The target is a helix-turn-helix domain-containing protein from Pseudonocardiaceae.

Target sequence: MTASVTTYGPDPTEPRVMLTVEAAAELLSISRTRMYGLIRNNEIDSVLLGRARRIPADALYEFTARLRAAARATHRPIEN

Starting nanobody, numbered sequentially along the chain: QVQLQESGGGLVQAGGSLRLSCAASGNTFSDYFFGWYRQAPGKEREFVAGIVGSLTDYADSVKGRFTISRDNAKNTVYLQMNSLKPEDTAVYYCAAISMDSGTQYWGQGTQVTVSS

The two are predicted to dock like this:
Amino acid sequence: MTASVTTYGPDPTEPRVMLTVEAAAELLSISRTRMYGLIRNNEIDSVLLGRARRIPADALYEFTARLRAAARATHRPIEN
Amino acid sequence: QVQLQESGGGLVQAGGSLRLSCAASGNTFSDYFFGWYRQAPGKEREFVAGIVGSLTDYADSVKGRFTISRDNAKNTVYLQMNSLKPEDTAVYYCAAISMDSGTQYWGQGTQVTVSS
């Protein structure tokens, strides 16, 4: 049921699932444009494999973990 | 801007179940991390569960008992709470966090009380 993706890199000690930008955006349910924005702002790590940009799946989970932690640390009720 | 309204809280016996709802209005539903947080008297607010796209995550204390989900057609996020314990007693807050800017929107909270 869970698909395995072979990871590439100079450090084989931790296998990493690598996603295209398109696949990562689909998992977050956002547009490609918004995903590239997150990459440009250093919110999500990515790597270049030749000319192809890839996003490690763990970078998505690290991003969501940072969002959840920031909300917990700085919450104040906001009425709109 | 995003407006959030929680509902579904109440009093329930230990071992029981509740489903919380967080109705979102305003801007697009798909650009946000949604999370449930809770705060018990005298304690700091803690993360309970979060959802963004297809990704979900849970605090260790609720894994296997709580399930976060969403209905995009209704712009609503749910927290199904099963096997409730007195330790789950808290005010539960829904939060939306913009993935672009980090801007946070919070609901007013709904009380959940689990009696022994």
């Amino acid at each position: 049921m869970t698909a395995s993706v072979t990871t590439y890199g100079p450090d084989p000690t931790e296998p990493r699932v690598m996603l295209t930008v398109e696949a990562a955006a689909e998992l977050l349910s956002i547009s490609r444009t918004r995903m590239y924005g997150l990459i440009r702002n250093n919110e999500i790590d990515s790597v270049l494999l030749g000319r192809a940009r890839r996003i490690p799946a763990d970078a998505l989970y690290e991003f969501t973990a940072r969002l959840r932690a920031a909300a917990r640390a700085t919450h104040r009720p906001i009425e709109n | 801007q995003v407006q959030l309204q929680e509902s579904g809280g109440g009093l329930v016996q230990a071992g029981g179940s509740l489903r919380l709802s967080c109705a979102a209005s305003g801007n697009t539903f798909s650009d946000y991390f949604f999370g449930w947080y809770r705060q018990a008297p005298g304690k700091e607010r803690e993360f309970v569960a979060g959802i963004v796209g297809s990704l979900t995550d849970y605090a260790d204390s609720v894994k296997g008992r709580f399930t976060i989900s969403r209905d995009n057609a209704k712009n609503t996020v749910y927290l199904q709470m099963n096997s409730l314990k007195p330790e789950d007693t808290a005010v539960y807050y829904c939060a939306a966090i913009s993935m672009d800017s980090g801007t946070q929107y919070w609901g007013q909270g709904t009380q959940v009380t689990v009696s022994s």

All structures and outcomes here are computed rather than measured, so even a plausible effect on binding is only a prediction.

The first variant, S30L+L55A+Y58E, is predicted to be damaging. In the starting binder, L55 in CDR2 rests against target Y61, while S30 in CDR1 and Y58 only graze the target. Alanine removes most of that hydrophobic side chain, a possible cause, but the changes come together and the variant has no reliable pose to inspect. The starting design remains the current lead.

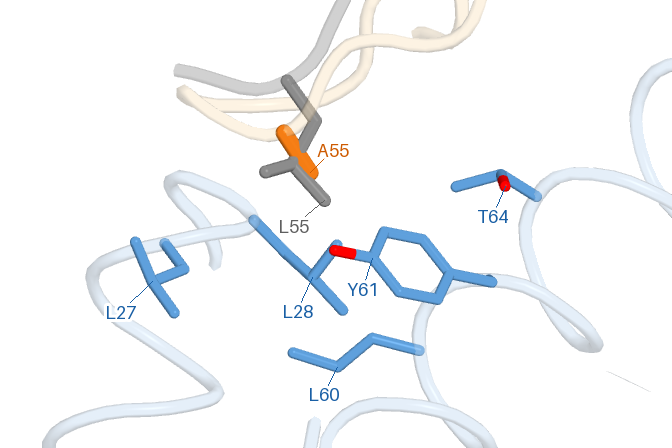
L55A near target L27, L28, L60, Y61 and T64, with the old side chain gray, the new one orange and target residues blue. The close-ups each come from a single predicted structure, whose polar contacts are dashed; the text counts only contacts that most of the models share.

S30R+V52H+Y105T is also predicted to be damaging, and is dropped. Binder V52 lies against target L28 and T64, where a larger, more polar histidine may fit poorly. Binder Y105 in CDR3 also gives up the ring that touched target N80. With no dependable model, the cause stays open.

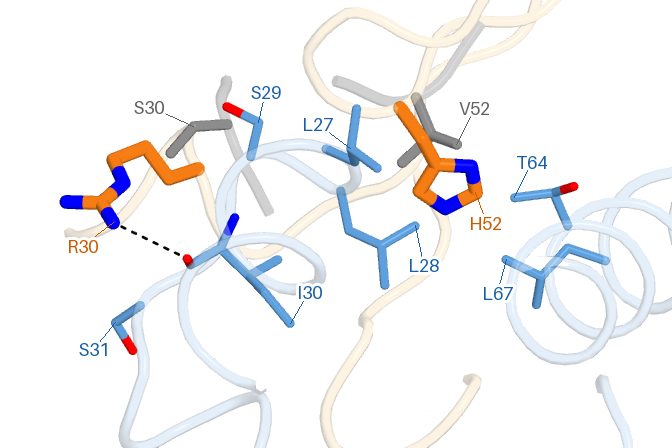
V52H and S30R near target L28, S29, I30, T64 and L67.

S54I+D57E+I97V is predicted to be advantageous and becomes the current lead. Binder I54 keeps serine's backbone hydrogen bond to target L27 and adds hydrophobic contact with that leucine, which binder L55 now touches too. E57, a methylene longer than aspartate, retains the salt bridge to target R68 and gains a hydrogen bond to T64. In CDR3, the smaller V97 keeps target A71 but loses L67. The CDR2 gains plausibly outweigh that loss, though no change is isolated.

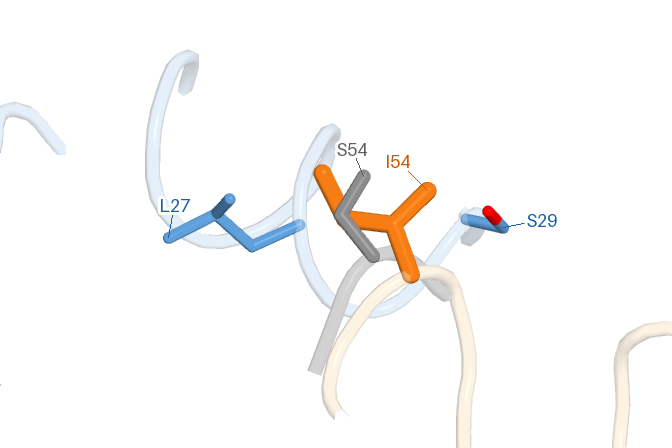
S54I beside target L27 and S29.

For D31K+F33I+G102D, the prediction is severely damaging, and no convincing pose emerges. Binder D31 formed a salt bridge with target R34, so lysine puts a positive charge beside another. Isoleucine replaces the F33 ring that lay on target L67 and R68, while binder G102 had no consistent contact. Either CDR1 change could be responsible.

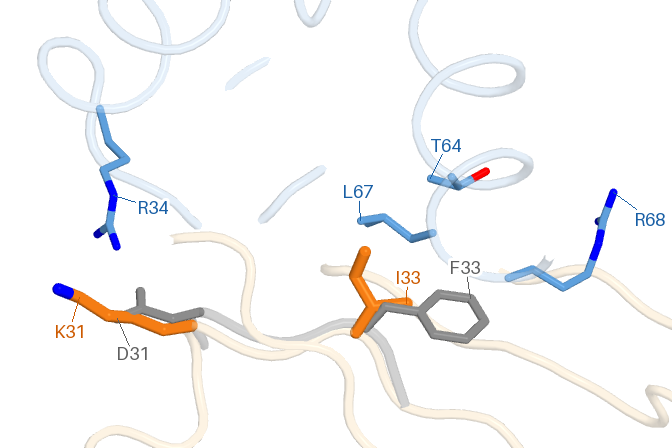
F33I and D31K laid onto the earlier pose, near target R34, T64, L67 and R68.

F33L alone is predicted to be severely damaging. Leucine is still hydrophobic, so that property is apparently not enough against target L67 and R68. There is no trustworthy pose, but the shorter, branched side chain may lack the reach and flat face of the ring. The current lead keeps F33.

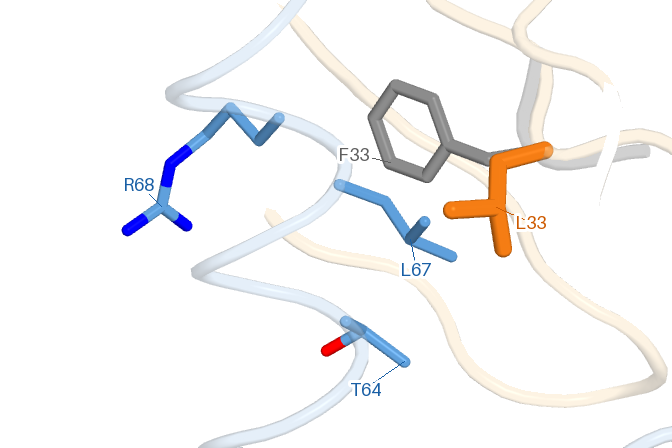
F33L laid onto the earlier pose, near target T64, L67 and R68.

Another single change, D31Y, is predicted to be severely damaging as well. Tyrosine cannot reproduce the salt bridge to target R34, and the complex no longer models reliably. The binder seems to prefer an acid here, although the ring's bulk may also matter.

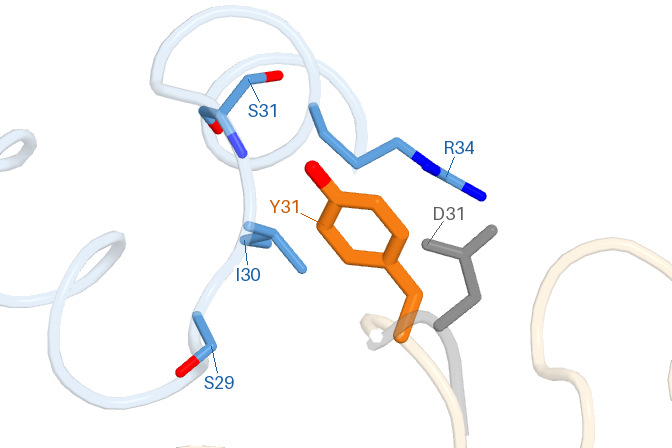
D31Y laid onto the earlier pose, near target S29, I30, S31 and R34.

L55F+D100A+S101D is predicted to be damaging, so the current lead stands. Binder L55 sits among target L27, L60 and Y61, where phenylalanine may be too wide. D100A removes CDR3's salt bridge to target R34, and S101D adds charge at a position with no stable contact. The pose is too uncertain to separate these effects.

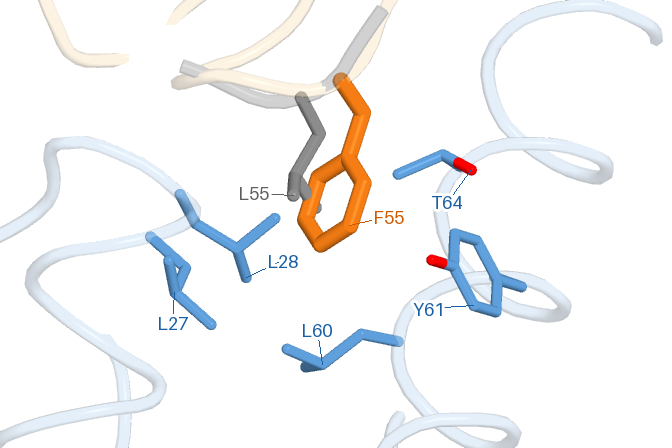
L55F among target L27, L28, L60, Y61 and T64.

E57I is predicted to be damaging on its own. Isoleucine can make neither the salt bridge to target R68 nor the hydrogen bond to T64. No reliable structure results, but losing that polar pairing is the likely reason, and E57 stays.

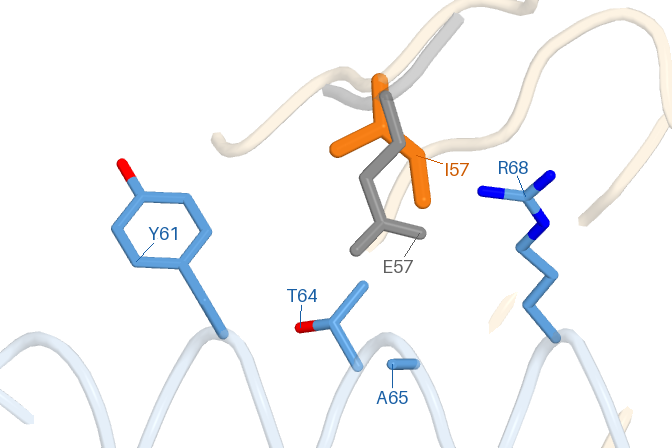
E57I near target Y61, T64, A65 and R68.

With F33W, the predicted effect is advantageous. The larger ring keeps target L67 and R68 and extends to A71, while binder V97 now touches L67. Since leucine fared so poorly here, reach and a broad, flat surface probably help cover this helix. The variant becomes the current lead.

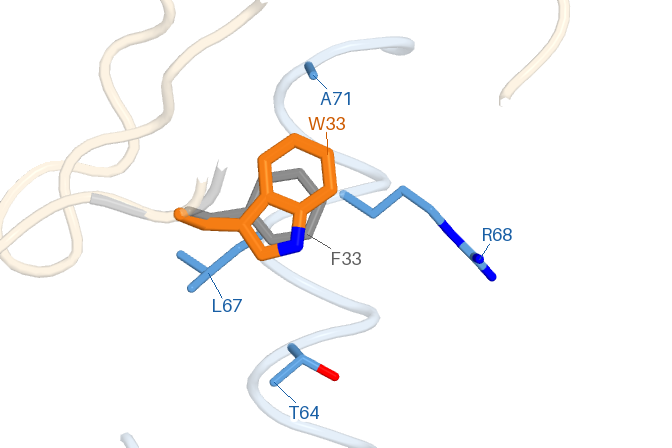
F33W against target T64, L67, R68 and A71.

W33R is predicted to be advantageous too, and takes over as the current lead. The pose shifts, and arginine lies on target F63 and L67, leaving R68 and A71. In the binder framework, Y37 gains a hydrogen bond to the backbone of target L67 and contact with A70, and F47 settles against L67. Binder V97 loses target A71. Arginine is long and flat-tipped, and the new framework contacts may compensate for its unfavorable proximity to the positive charge of target R66.

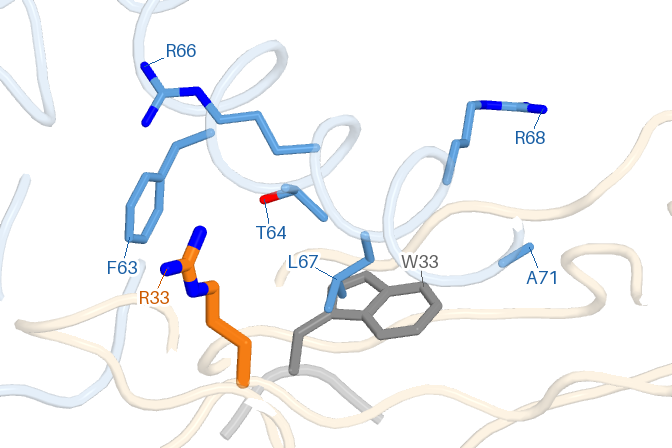
W33R near target F63, R66, L67, R68 and A71.

The CDR2 combination V52F+G53N+L55I is predicted to be severely damaging. In the shifted pose, binder V52 nestles against target L28, F63 and T64, G53 skims L27 through S29, and L55 meets L60, Y61 and T64. Enlarging both 52 and 53 could crowd this close approach, though no credible pose is available to check.

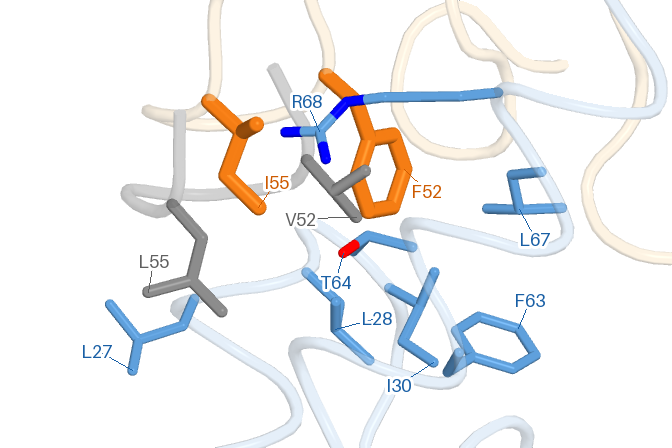
V52F and L55I near target L27, L28, I30, F63 and T64.

I51L+I54V+L55T looks more conservative, yet it too is predicted to be severely damaging and gives no dependable pose. Binder I51 only brushes target L67. Valine shortens the side chain resting on target L27, and threonine brings a hydroxyl toward L60 and Y61. Thinner hydrophobic coverage is a reasonable guess at the cause.

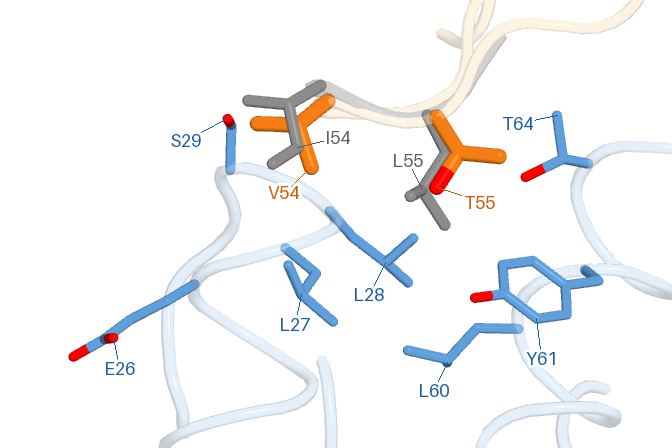
L55T and I54V laid onto the earlier pose, near target L27, L28, L60 and Y61.

S30N is predicted to be tolerated, with essentially no difference from the current lead, and is not adopted. Serine grazes target S29, I30 and R34, and asparagine grazes just S29 and I30. Swapping small polar residues at the edge of the interface seems to matter little.

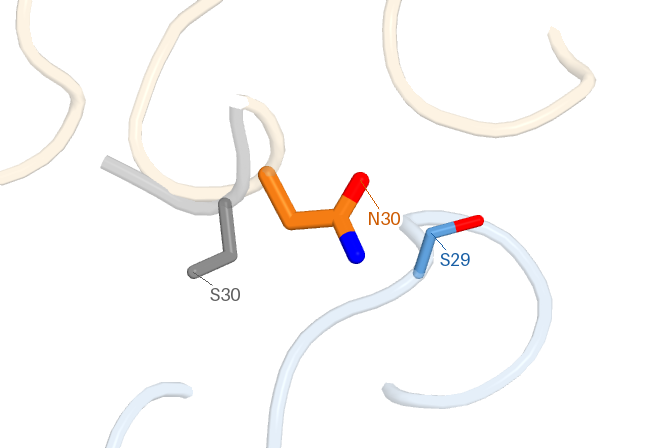
S30N beside target S29.

D100F comes out as tolerated in the prediction, about level with the current lead. The salt bridge to target R34 goes, but the ring lies against R34 and reaches L38. Elsewhere, binder R33 gains a hydrogen bond to the backbone of target F63, while binder L55 loses target Y61 and T64. Gains and losses appear to cancel, and D100 is retained.

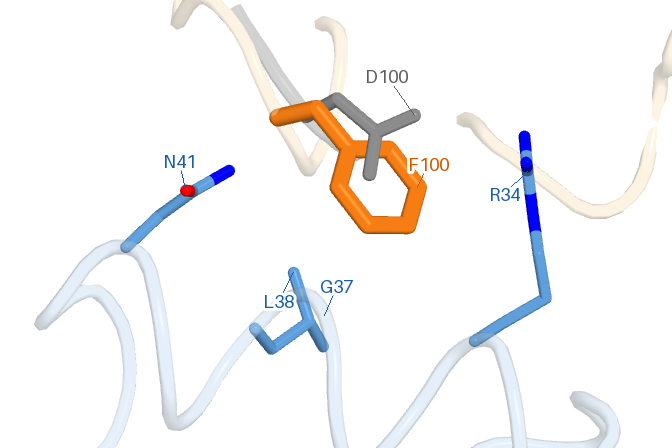
D100F near target R34, G37, L38 and N41.

S30E+G53K+D100I is predicted to be severely damaging, with no reliable pose. Glutamate adds charge at the binder's edge, and isoleucine removes the salt bridge to target R34, a loss that was acceptable with phenylalanine. That makes G53K a suspect, since it puts a long, charged side chain where glycine passes close to target L27 through S29, but it is not tested alone.

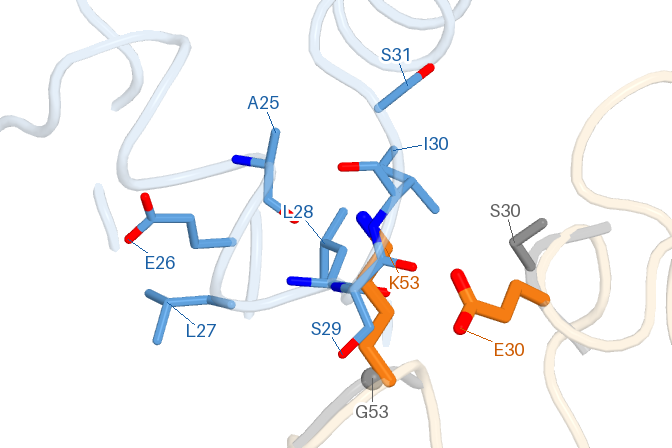
G53K and S30E laid onto the earlier pose, near target L27, L28, S29 and I30.

The prediction for D31S+R33M+D100S is likewise severely damaging. Both binder acids that paired with target R34 disappear, and methionine replaces the arginine lying on target F63 and L67. Leaving R34 without a charge partner could be costly, although the uncertain model cannot confirm it.

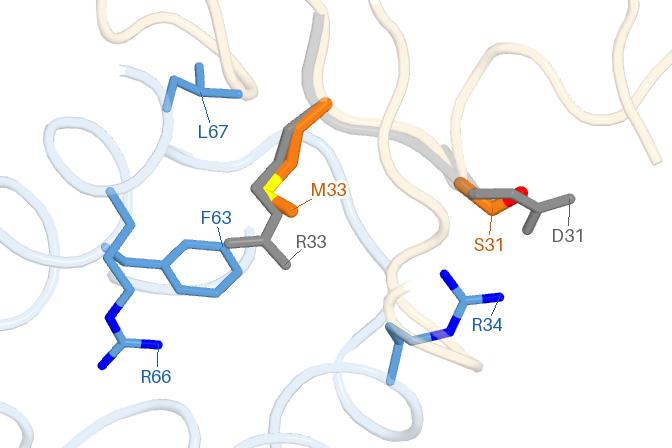
R33M and D31S laid onto the earlier pose, near target R34, F63, R66 and L67.

R33M+V97L+D100A, which keeps binder D31, is still predicted to be severely damaging and is not placed reliably. Methionine removes the like charge near target R66 but also arginine's flat, hydrogen-bonding tip. Leucine adds bulk where binder V97 meets target L67, and alanine neither pairs with nor covers target R34. R33M and the loss of D100 recur from the previous variant, so their effects remain entangled.

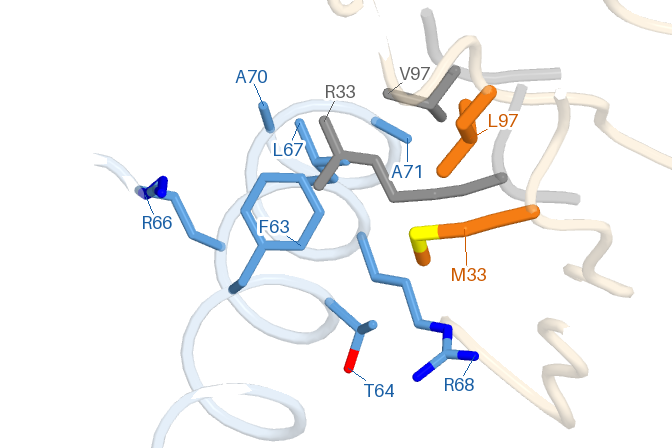
R33M and V97L near target F63, R66, L67, A70 and A71.

F34W+V52G+E57F is predicted to be severely damaging and yields no credible complex. Binder F34 has only a glancing contact with target L67. Glycine strips away the side chain that met target L28, F63 and T64, while E57F removes the acid that lay along A65 and paired with R68. That last loss echoes E57I, though all three changes may contribute.

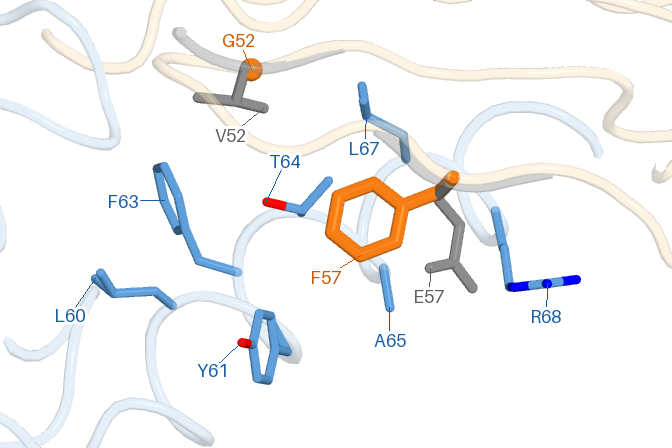
E57F and V52G laid onto the earlier pose, near target F63, T64, A65 and R68.

S30N+D31E+L55I is predicted to be advantageous and becomes the current lead. Binder I55 keeps target L60 and Y61 and trades T64 for L27 and L28, a more hydrophobic set of neighbors. E31 rests against target R34 without aspartate's salt bridge, while binder D100 keeps its bridge to R34 but lies less closely against it. Binder R33 gains a hydrogen bond to the backbone of target F63. N30 remains peripheral and was neutral alone, so the benefit probably comes from D31E, L55I or both. Evidently L55I is workable here despite its earlier showing with V52F+G53N.

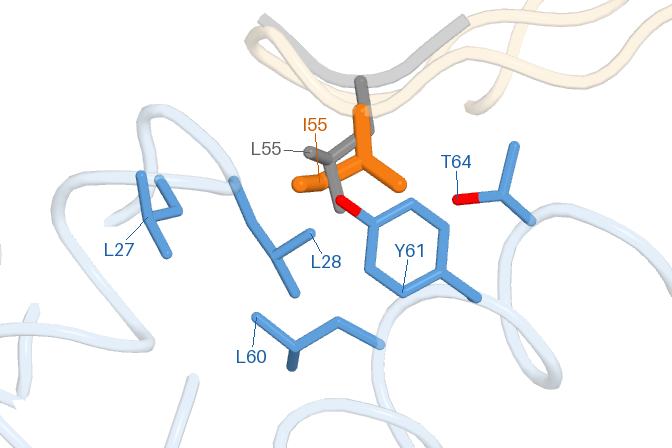
L55I among target L27, L28, L60, Y61 and T64.

This is the best design overall, predicted to be far better than the start and with a confidently modelled interface. It carries S30N+D31E+F33R+S54I+L55I+D57E+I97V.

Final sequence: QVQLQESGGGLVQAGGSLRLSCAASGNTFNEYRFGWYRQAPGKEREFVAGIVGIITEYADSVKGRFTISRDNAKNTVYLQMNSLKPEDTAVYYCAAVSMDSGTQYWGQGTQVTVSS

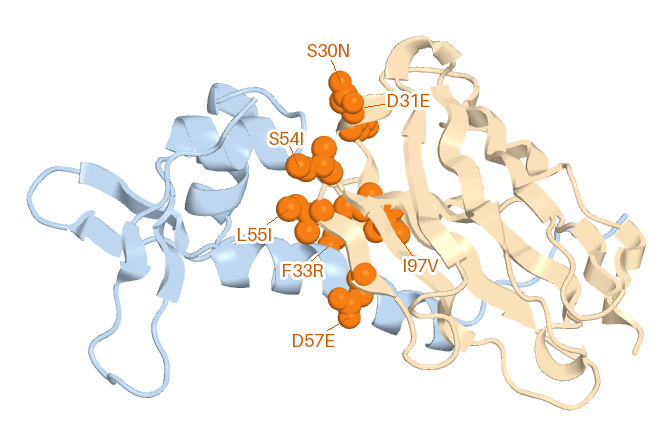
The whole final complex, with the target pale blue, the binder pale orange and side chains that differ from the start as orange spheres.

Against this target, the predictions favor aliphatic CDR2 side chains, V52, I54 and I55, over the patch formed by target L27, L28, L60, Y61, F63 and T64. Binder G53 and I54 hold that edge through backbone hydrogen bonds to target L28 and L27. The target helix from F63 to A71 suits a long side chain with a flat end at binder 33, with arginine best and tryptophan next. Framework Y37, F47 and W106 and CDR3 V97 and Q104 cover more of that helix, while binder M99 meets target I30, L38 and F63.

The predictions also favor acids beside the target's arginines, with binder 57 facing R68 and binder 31 and 100 flanking R34, although phenylalanine can substitute at 100. The clearest changes to avoid are leucine at binder 33, tyrosine at 31 and isoleucine at 57. Enlarging G53, resizing V52, or making 55 small, polar or aromatic also looks risky, but that evidence comes only from combined changes.